Student: The target is a bacterial DUF4180 domain-containing protein: MIDETRDIHGVRVLVCADTGPQLANEGDANTFLSLAWEQNANLVAIPVLRLADDFFRLRTGLAGQVIQKFVNYRLRLAVVGDVDRWAAQSAPMRDFVSEANRGRDVWFVASIAELETRLLSQRS
The starting antibody Fv is: VH: QVQLVQSGAEVKKPGASVKVSCKAFGYTYRFGTVHWVRQAPGQGLEWVGWILIYLGTTNYAQKFQGRVTMTRDTSISTAYMELSRLRSDDTAVYYCARPGPFEEGGEIWGQGTMVTVSS VL: DIQMTQSPSSVSASVGDRVTIACRASESIGDFLNWYQQRPGKAPQLLIYAASKLESGVPSRFSGSGSGTDFTLTINSLQPEDFATYYCQQTLSEDTTFGGGTKLEIK

Folding the sequences together gives this model.
């Protein structure tokens, strides 16, 4: 399994594999951004397994730092997988996921299939 | 149509504080950052810091640690930068800037706020 | 800190000329470089991001090239509105830094 690009409803998506280096600090985001640029991707789909637990602990600031970098570089971010253990035990995390999913910059989706459905519904 | 509007010019004495506001118009204030950048008369651009609007997470340039506080009020789409213990070399135009979402087009800058510190 | 060195500090040119402006980083920054234009009395305006990607609404006469440590902004067929100061900015680190600027003046 390797990181690879797919064209999903007119969006070029870098689909990251479940295995590979974790994103554990702000600087680790640079690797994902660079690969997206090399592949001409407009959206990066990162599985939960590639994100350190601190990403889901909002007061660490890691999610904020990572999201800031993606937004600044016009790259959309999809976090793919089950985040319920974080959302069920943290009202701030639950609210964050809900707010993100109402926008276009950062999505939390259960699967690539859900990502595909969201991208289709946003086609003009 | 998307724009950032900053508060007006300020004249301050050394030792005082100043709070500059940056109000967004024409889009939903959700994710993304507001950067603050200053420019002393005749000089280049100097980054002061950023604030992530939704989370309130901040990152300040080392030079300003302990003297700058960045905050926001999402209910009125406004970011703030407060600089304390002002000195004459803080005299500058202070800009806010925010990257726009892809669908709204590029990076957006405020018009600048002149802060003059003189005794 | 990653230092950004711009050259030249100023350049004189005529409408219609081609101008190149250089920016060098003190260490590799990959493609994490922006270019800004600042007209007198105005806020800076983003021209180029990710070293070579043109910001929406920026005329095609502007282009950026380079990666790693050496970057170039090129302006083809200068127009009167292009006489301004140009800044590069590294965005690899959270503590971003700007170059010293290059003032482009009418000859």
């Amino acid at each position: 399994m390797i990181d690879e690009t797919r064209d999903i409803h007119g969006v070029r998506v870098l689909v990251c594999a479940d295995t590979g280096p974790q994103l554990a600090n702000e600087g680790d985001a640079n690797t994902f951004l660079s690969l997206a640029w090399e592949q001409n991707a407009n959206l990066v789909a990162i599985p939960v397994l590639r994100l350190a637990d601190d990403f889901f602990r909002l007061r660490t600031g890691l999610a904020g730092q990572v999201i800031q970098k993606f937004v600044n570089y016009r790259l959309r971010l999809a976090v793919v997988g089950d985040v319920d253990r974080w959302a069920a035990q943290s009202a701030p995390m639950r609210d964050f996921v809900s707010e993100a999913n109402r926008g276009r910059d950062v999505w939390f989706v259960a699967s690539i299939a859900e990502l595909e459905t969201r991208l289709l519904s946003q086609r003009s | 149509q998307v724009q950032l509007v900053q508060s007006g010019a300020e004249v301050k004495k050394p030792g005082a504080s100043v709070k500059v506001s940056c109000k967004a118009f024409g889009y939903t204030y959700r994710f993304g950052t507001v950067h603050w950048v200053r420019q002393a008369p005749g000089q280049g651009l100097e980054w002061v810091g950023w604030i992530l609007i939704y989370l309130g997470t901040t990152n300040y340039a080392q030079k300003f640690q302990g003297r700058v506080t960045m905050t926001r009020d999402t209910s009125i789409s406004t970011a703030y930068m407060e600089l304390s213990r002002l000195r004459s070399d803080d005299t500058a135009v202070y800009y806010c800037a925010r990257p726009g979402p892809f669908e709204e087009g590029g990076e957006i800058w405020g018009q600048g706020t002149m802060v003059t510190v003189s005794s | 800190d990653i230092q950004m060195t711009q050259s030249p500090s100023s350049v004189s040119a005529s409408v219609g000329d081609r101008v190149t402006i250089a920016c060098r980083a003190s260490e590799s920054i990959g493609d994490f470089l922006n270019w800004y234009q600042q007209r007198p009395g105005k806020a800076p305006q983003l021209l180029i991001y990710a070293a070579s990607k043109l910001e929406s609404g920026v005329p095609s006469r502007f282009s950026g090239s380079g990666s790693g440590t050496d970057f170039t902004l090129t302006i083809n067929s200068l127009q009167p509105e292009d006489f301004a100061t140009y800044y590069c900015q590294q965005t690899l680190s959270e503590d971003t830094t700007f170059g010293g600027g290059t003032k482009l003046e009418i000859k």
Where do they meet?

Tutor: Mostly on the target's helices. Numbering each chain sequentially, the light chain covers target Trp37 and Tyr73, while the heavy chain reaches target Gln68, Phe96, Glu99 and a loop carrying Arg104. All structures and binding effects here are computed estimates, untested by experiment.

Student: Tell me whether tyrosine in place of heavy-chain Glu103 affects binding.

Tutor: It seems to: predicted binding weakens sharply. The glutamate forms a salt bridge with target Arg104, which neutral tyrosine cannot. That may explain the loss, though the variant has no reliable pose to inspect.

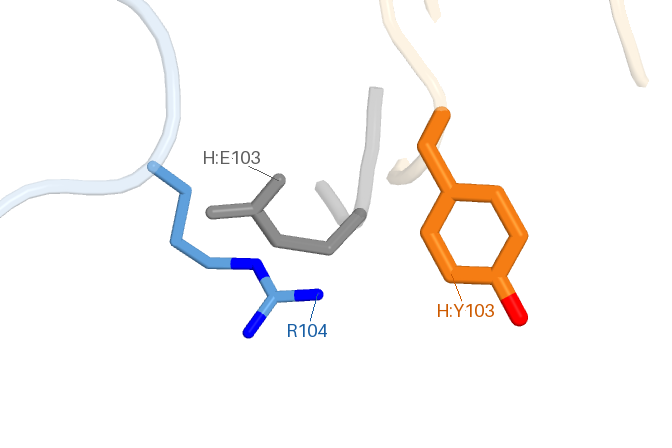
Tyrosine (orange) in place of heavy-chain Glu103 (gray), overlaid on the earlier pose beside target Arg104 (blue). The close-ups each come from a single predicted structure, whose polar contacts are dashed; the text counts only contacts that most of the models share.

Student: Weaker or stronger: the design with tryptophan in place of light-chain Phe32?

Tutor: Much weaker, by prediction. Phenylalanine nestles among target Asn30, Leu33, Trp37 and Tyr73. Tryptophan may be too bulky for that space, but its placement is too uncertain to tell. The starting design remains the baseline.

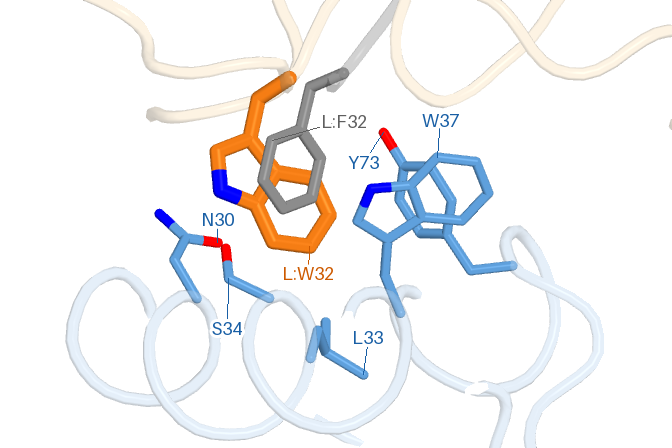
Tryptophan in place of light-chain Phe32, with target Asn30, Leu33, Trp37 and Tyr73.

Student: What's the likely effect of leucine in place of light-chain Thr91?

Tutor: A large predicted gain. Threonine touches target Tyr73 and hydrogen-bonds to it. Leucine gives up the bond but keeps the packing, and heavy-chain Tyr29 now meets target Val71. A nonpolar neighbor may suit the Tyr73 ring better than a hydroxyl does. This design becomes the baseline.

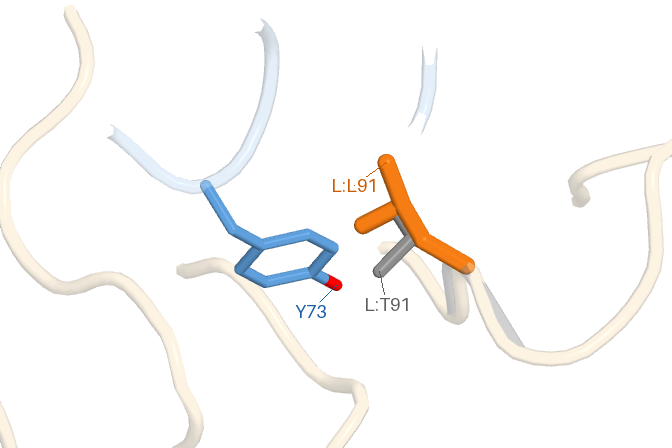
Leucine in place of light-chain Thr91, with target Tyr73.

Student: Tell me whether glutamate in place of heavy-chain Tyr54, with phenylalanine in place of heavy-chain Leu55, affects binding.

Tutor: It seems to: modeled binding falls steeply. Tyr54 rests against target Phe96 and Glu99, whereas glutamate finds no lasting partner, perhaps repelled by Glu99. Phenylalanine keeps leucine's contacts with target Leu58 and Phe96 and adds Gly64. The glutamate looks more suspect, but the edits aren't separated.

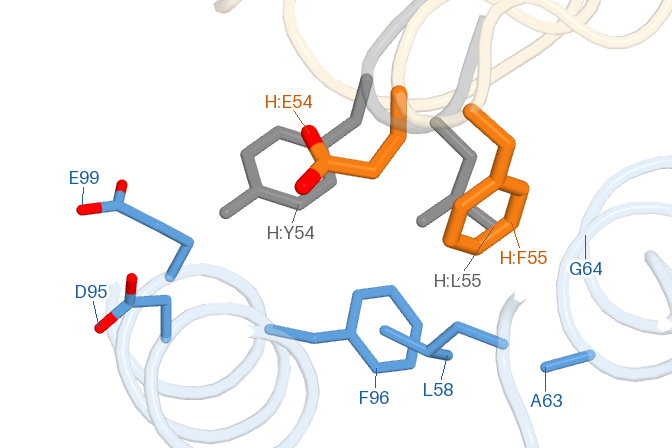
Glutamate and phenylalanine in place of heavy-chain Tyr54 and Leu55, with target Leu58, Gly64, Phe96 and Glu99.

Student: Weaker or stronger: serine in place of heavy-chain Pro101, plus arginine in place of light-chain Lys53?

Tutor: Stronger, in the prediction. Serine settles against target Val71, where proline has no stable contact. Lysine leans on target Trp37, while arginine hydrogen-bonds to its backbone. Heavy-chain Glu103 also gains hydrogen bonds with target Arg104 and Asp105, possibly because removing proline lets its loop adjust. Both edits join the baseline.

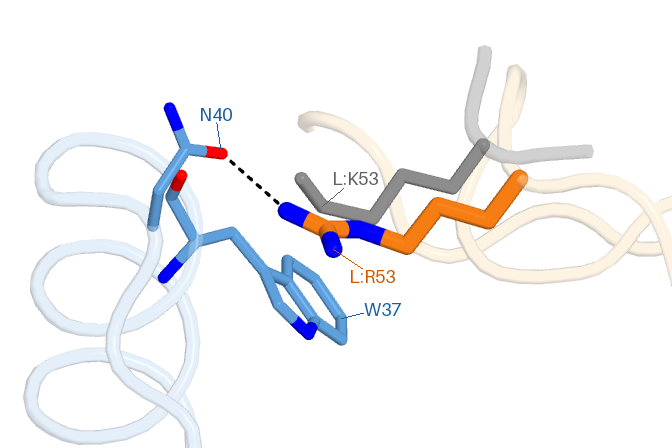
Arginine in place of light-chain Lys53, with target Trp37 and Asn40.

Student: What's the likely effect of aspartate in place of heavy-chain Phe31 and leucine in place of light-chain Phe32?

Tutor: A large predicted loss. Phe31 covers target Phe96, Glu99 and Ala100. Aspartate instead hydrogen-bonds to the target backbone at Arg104 and Asp105, close to Asp105's own negative charge. Leucine retains only target Tyr73 from Phe32's pocket. Losing either ring could be costly.

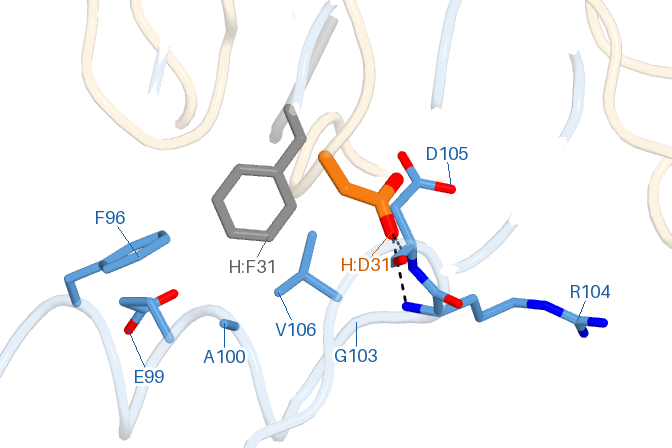
Aspartate in place of heavy-chain Phe31, with target Phe96, Glu99, Ala100, Arg104 and Asp105.

Student: Tell me whether arginine in place of heavy-chain Phe31, with phenylalanine in place of light-chain Asn34, affects binding.

Tutor: It doesn't appear to: predicted binding is about level. Arginine loses target Phe96 and Ala100 but forms a salt bridge with Glu99. The new phenylalanine presses on target Tyr73, which asparagine only grazes. Gains and losses may cancel, and neither edit is kept.

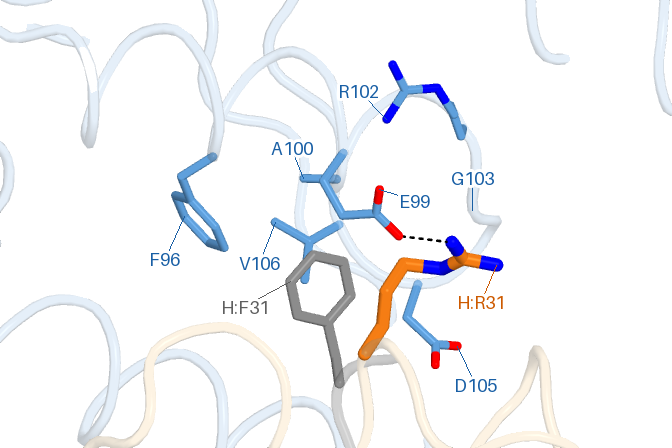
Arginine in place of heavy-chain Phe31, with target Phe96, Glu99, Ala100 and Gly103.

Student: Weaker or stronger: valine in place of light-chain Phe32?

Tutor: Far weaker, as modeled. Valine still reaches target Trp37 and Tyr73 but loses Asn30 and Leu33. Being hydrophobic is apparently not enough without the ring's reach.

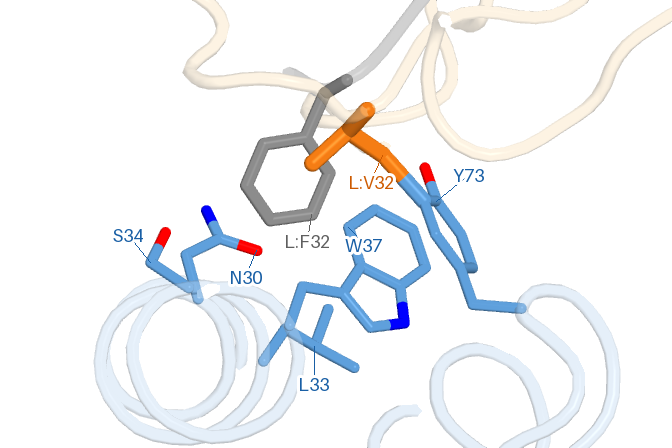
Valine in place of light-chain Phe32, with target Asn30, Leu33, Trp37 and Tyr73.

Student: What's the likely effect of arginine in place of heavy-chain Tyr54 and aspartate in place of light-chain Asn34?

Tutor: Likely no real change in predicted binding. Tyrosine's packing gives way to an arginine that merely brushes target Asp95, Phe96 and Glu99. Aspartate, like asparagine, hardly meets target Tyr73. Positive charge near the acidic patch may offset the lost packing, as glutamate could not. The baseline stands.

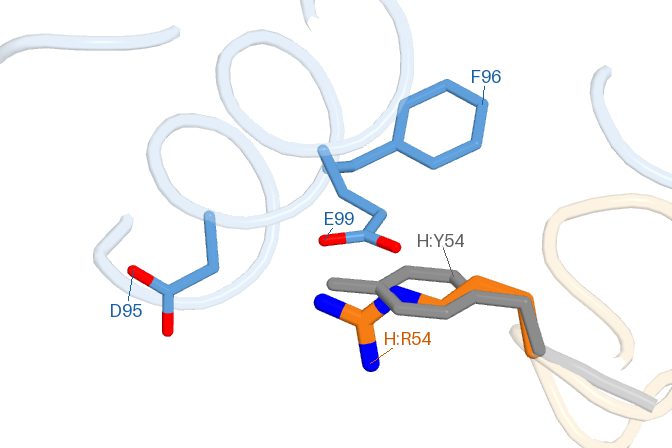
Arginine in place of heavy-chain Tyr54, with target Asp95, Phe96 and Glu99.

Student: Tell me whether lysine in place of heavy-chain Phe102 affects binding.

Tutor: It seems to: computed binding weakens. The ring lies against target Arg76 and Arg104, while lysine hydrogen-bonds to target Asn42 instead. Arginines pack well against aromatic rings and would probably disfavor another positive charge.

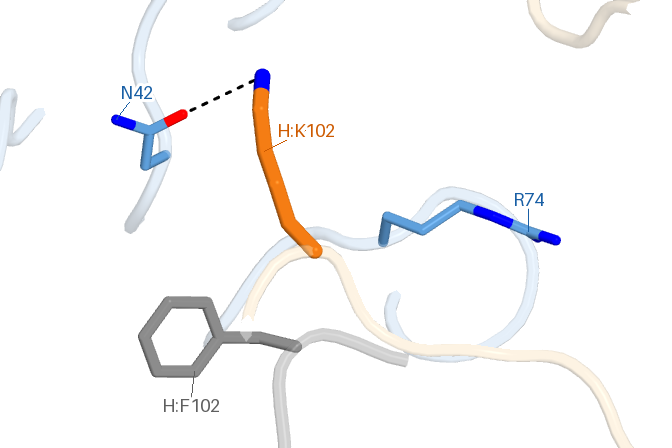
Lysine in place of heavy-chain Phe102, with the earlier binder overlaid on the new pose near target Asn42 and Arg74.

Student: Weaker or stronger: valine in place of heavy-chain Gly100, plus phenylalanine in place of light-chain Arg53?

Tutor: Much weaker, the prediction says. Glycine skims target Val71, Asn72 and Arg74, and arginine bonds to the backbone of target Trp37. Neither replacement keeps a stable contact. Phenylalanine's side chain cannot donate that hydrogen bond, and valine may restrict the loop, so either could be responsible.

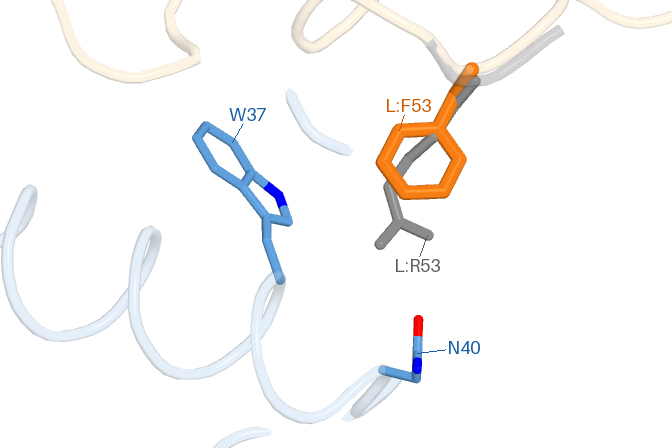
Phenylalanine in place of light-chain Arg53, with target Trp37 and Asn40.

Student: What's the likely effect of proline back in place of heavy-chain Ser101, with serine in place of light-chain Phe32?

Tutor: A large loss in modeled binding. Proline gives up target Val71, serine holds none of the pocket around target Trp37 and Tyr73, and the antibody shifts. The emptied pocket is a plausible cause, though proline may contribute.

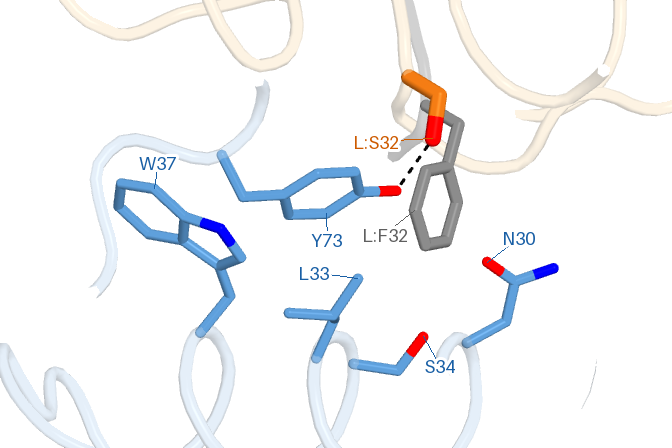
Serine in place of light-chain Phe32, with target Asn30, Leu33, Trp37 and Tyr73.

Student: Tell me whether aspartate in place of heavy-chain Phe102 affects binding.

Tutor: It seems to: predicted binding weakens. Despite its opposite charge, aspartate holds neither of the ring's partners, target Arg76 and Arg104. Beside it, heavy-chain Ser101 loses target Val71, and heavy-chain Glu103 lets go of target Gly103 and its bond to Asp105. The ring may help seat the whole loop in a way that a charge cannot.

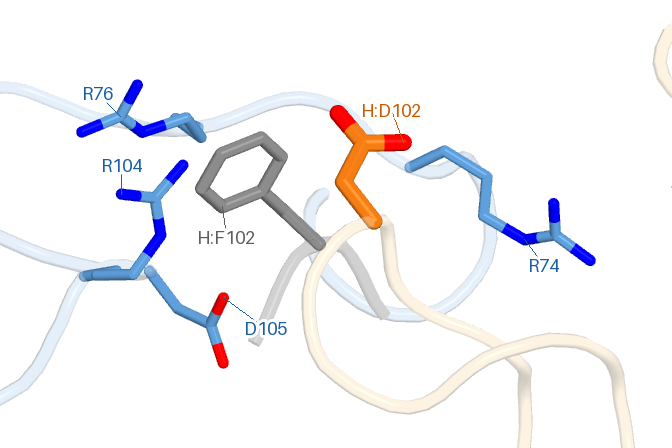
Aspartate in place of heavy-chain Phe102, with target Arg74, Arg76, Arg104 and Asp105.

Student: Weaker or stronger: that aspartate together with lysine back in place of light-chain Arg53?

Tutor: Far weaker than the baseline, by prediction. Aspartate only grazes target Arg104, and lysine touches target Trp37 without the backbone hydrogen bond. The loss exceeds that with aspartate alone, suggesting Arg53 helps in its own right.

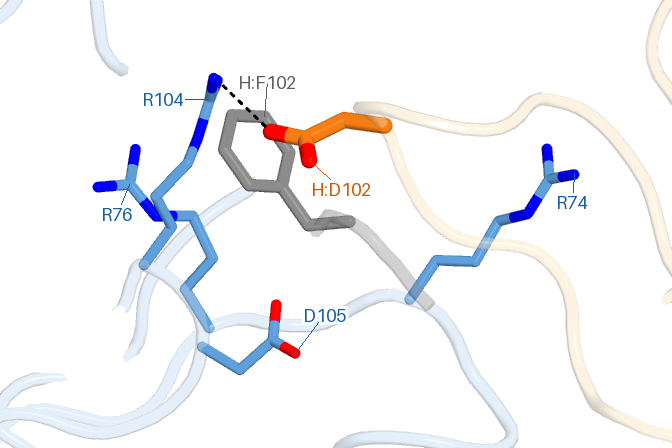
Aspartate in place of heavy-chain Phe102 in the paired design, with target Arg76 and Arg104.

Student: What's the likely effect of tryptophan in place of heavy-chain Phe102 and isoleucine in place of light-chain Tyr49?

Tutor: Likely a loss in computed binding. Tryptophan keeps target Arg76 and Arg104 and adds Asp105, while the framework edit at 49 trades target Arg74 for Tyr73. Heavy-chain Thr33 loses its hydrogen bond to target Asn72. These mixed changes don't clearly explain the result.

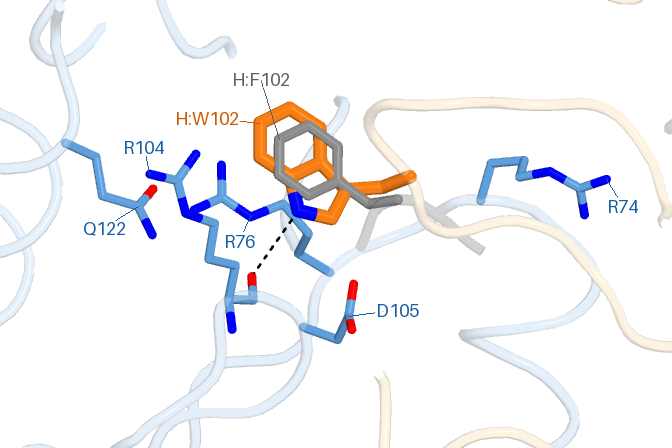
Tryptophan in place of heavy-chain Phe102, with target Arg76, Arg104 and Asp105.

Student: Which design comes out best?

Tutor: The one with light-chain Leu91 and Arg53 and heavy-chain Ser101, predicted to bind far better than the start: VH: QVQLVQSGAEVKKPGASVKVSCKAFGYTYRFGTVHWVRQAPGQGLEWVGWILIYLGTTNYAQKFQGRVTMTRDTSISTAYMELSRLRSDDTAVYYCARPGSFEEGGEIWGQGTMVTVSS VL: DIQMTQSPSSVSASVGDRVTIACRASESIGDFLNWYQQRPGKAPQLLIYAASRLESGVPSRFSGSGSGTDFTLTINSLQPEDFATYYCQQLLSEDTTFGGGTKLEIK

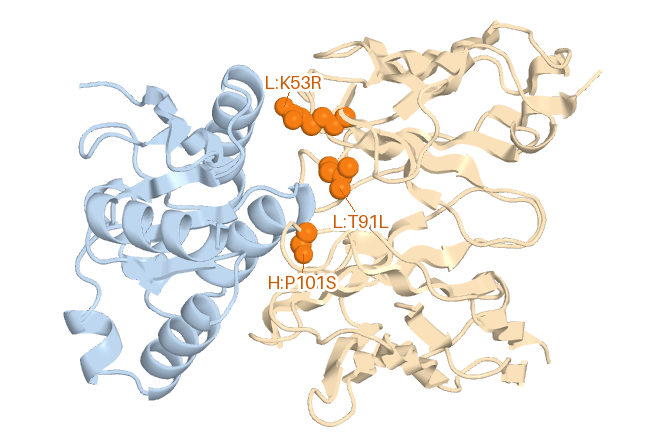
The final complex, with the target pale blue, the binder pale orange and the changed side chains as orange spheres.

Student: What does this target want from a binder?

Tutor: On the light chain, the predictions favor phenylalanine at 32 among target Leu33, Trp37 and Tyr73, nonpolar leucine at 91, and arginine at 53 to reach the Trp37 backbone. On the heavy chain, they favor phenylalanine at 102 against the target's arginines and glutamate at 103 by the target's Arg104 loop. Heavy-chain Ser101 accompanies these, though its own share is unresolved.

Heavy-chain 31 and 54 cover target Phe96 and Glu99 with aromatic rings. In paired edits, arginine appears tolerated at either, while designs with acids there are predicted to fare poorly. The predictions also discourage shrinking or enlarging light-chain Phe32, and putting either charge at heavy-chain 102.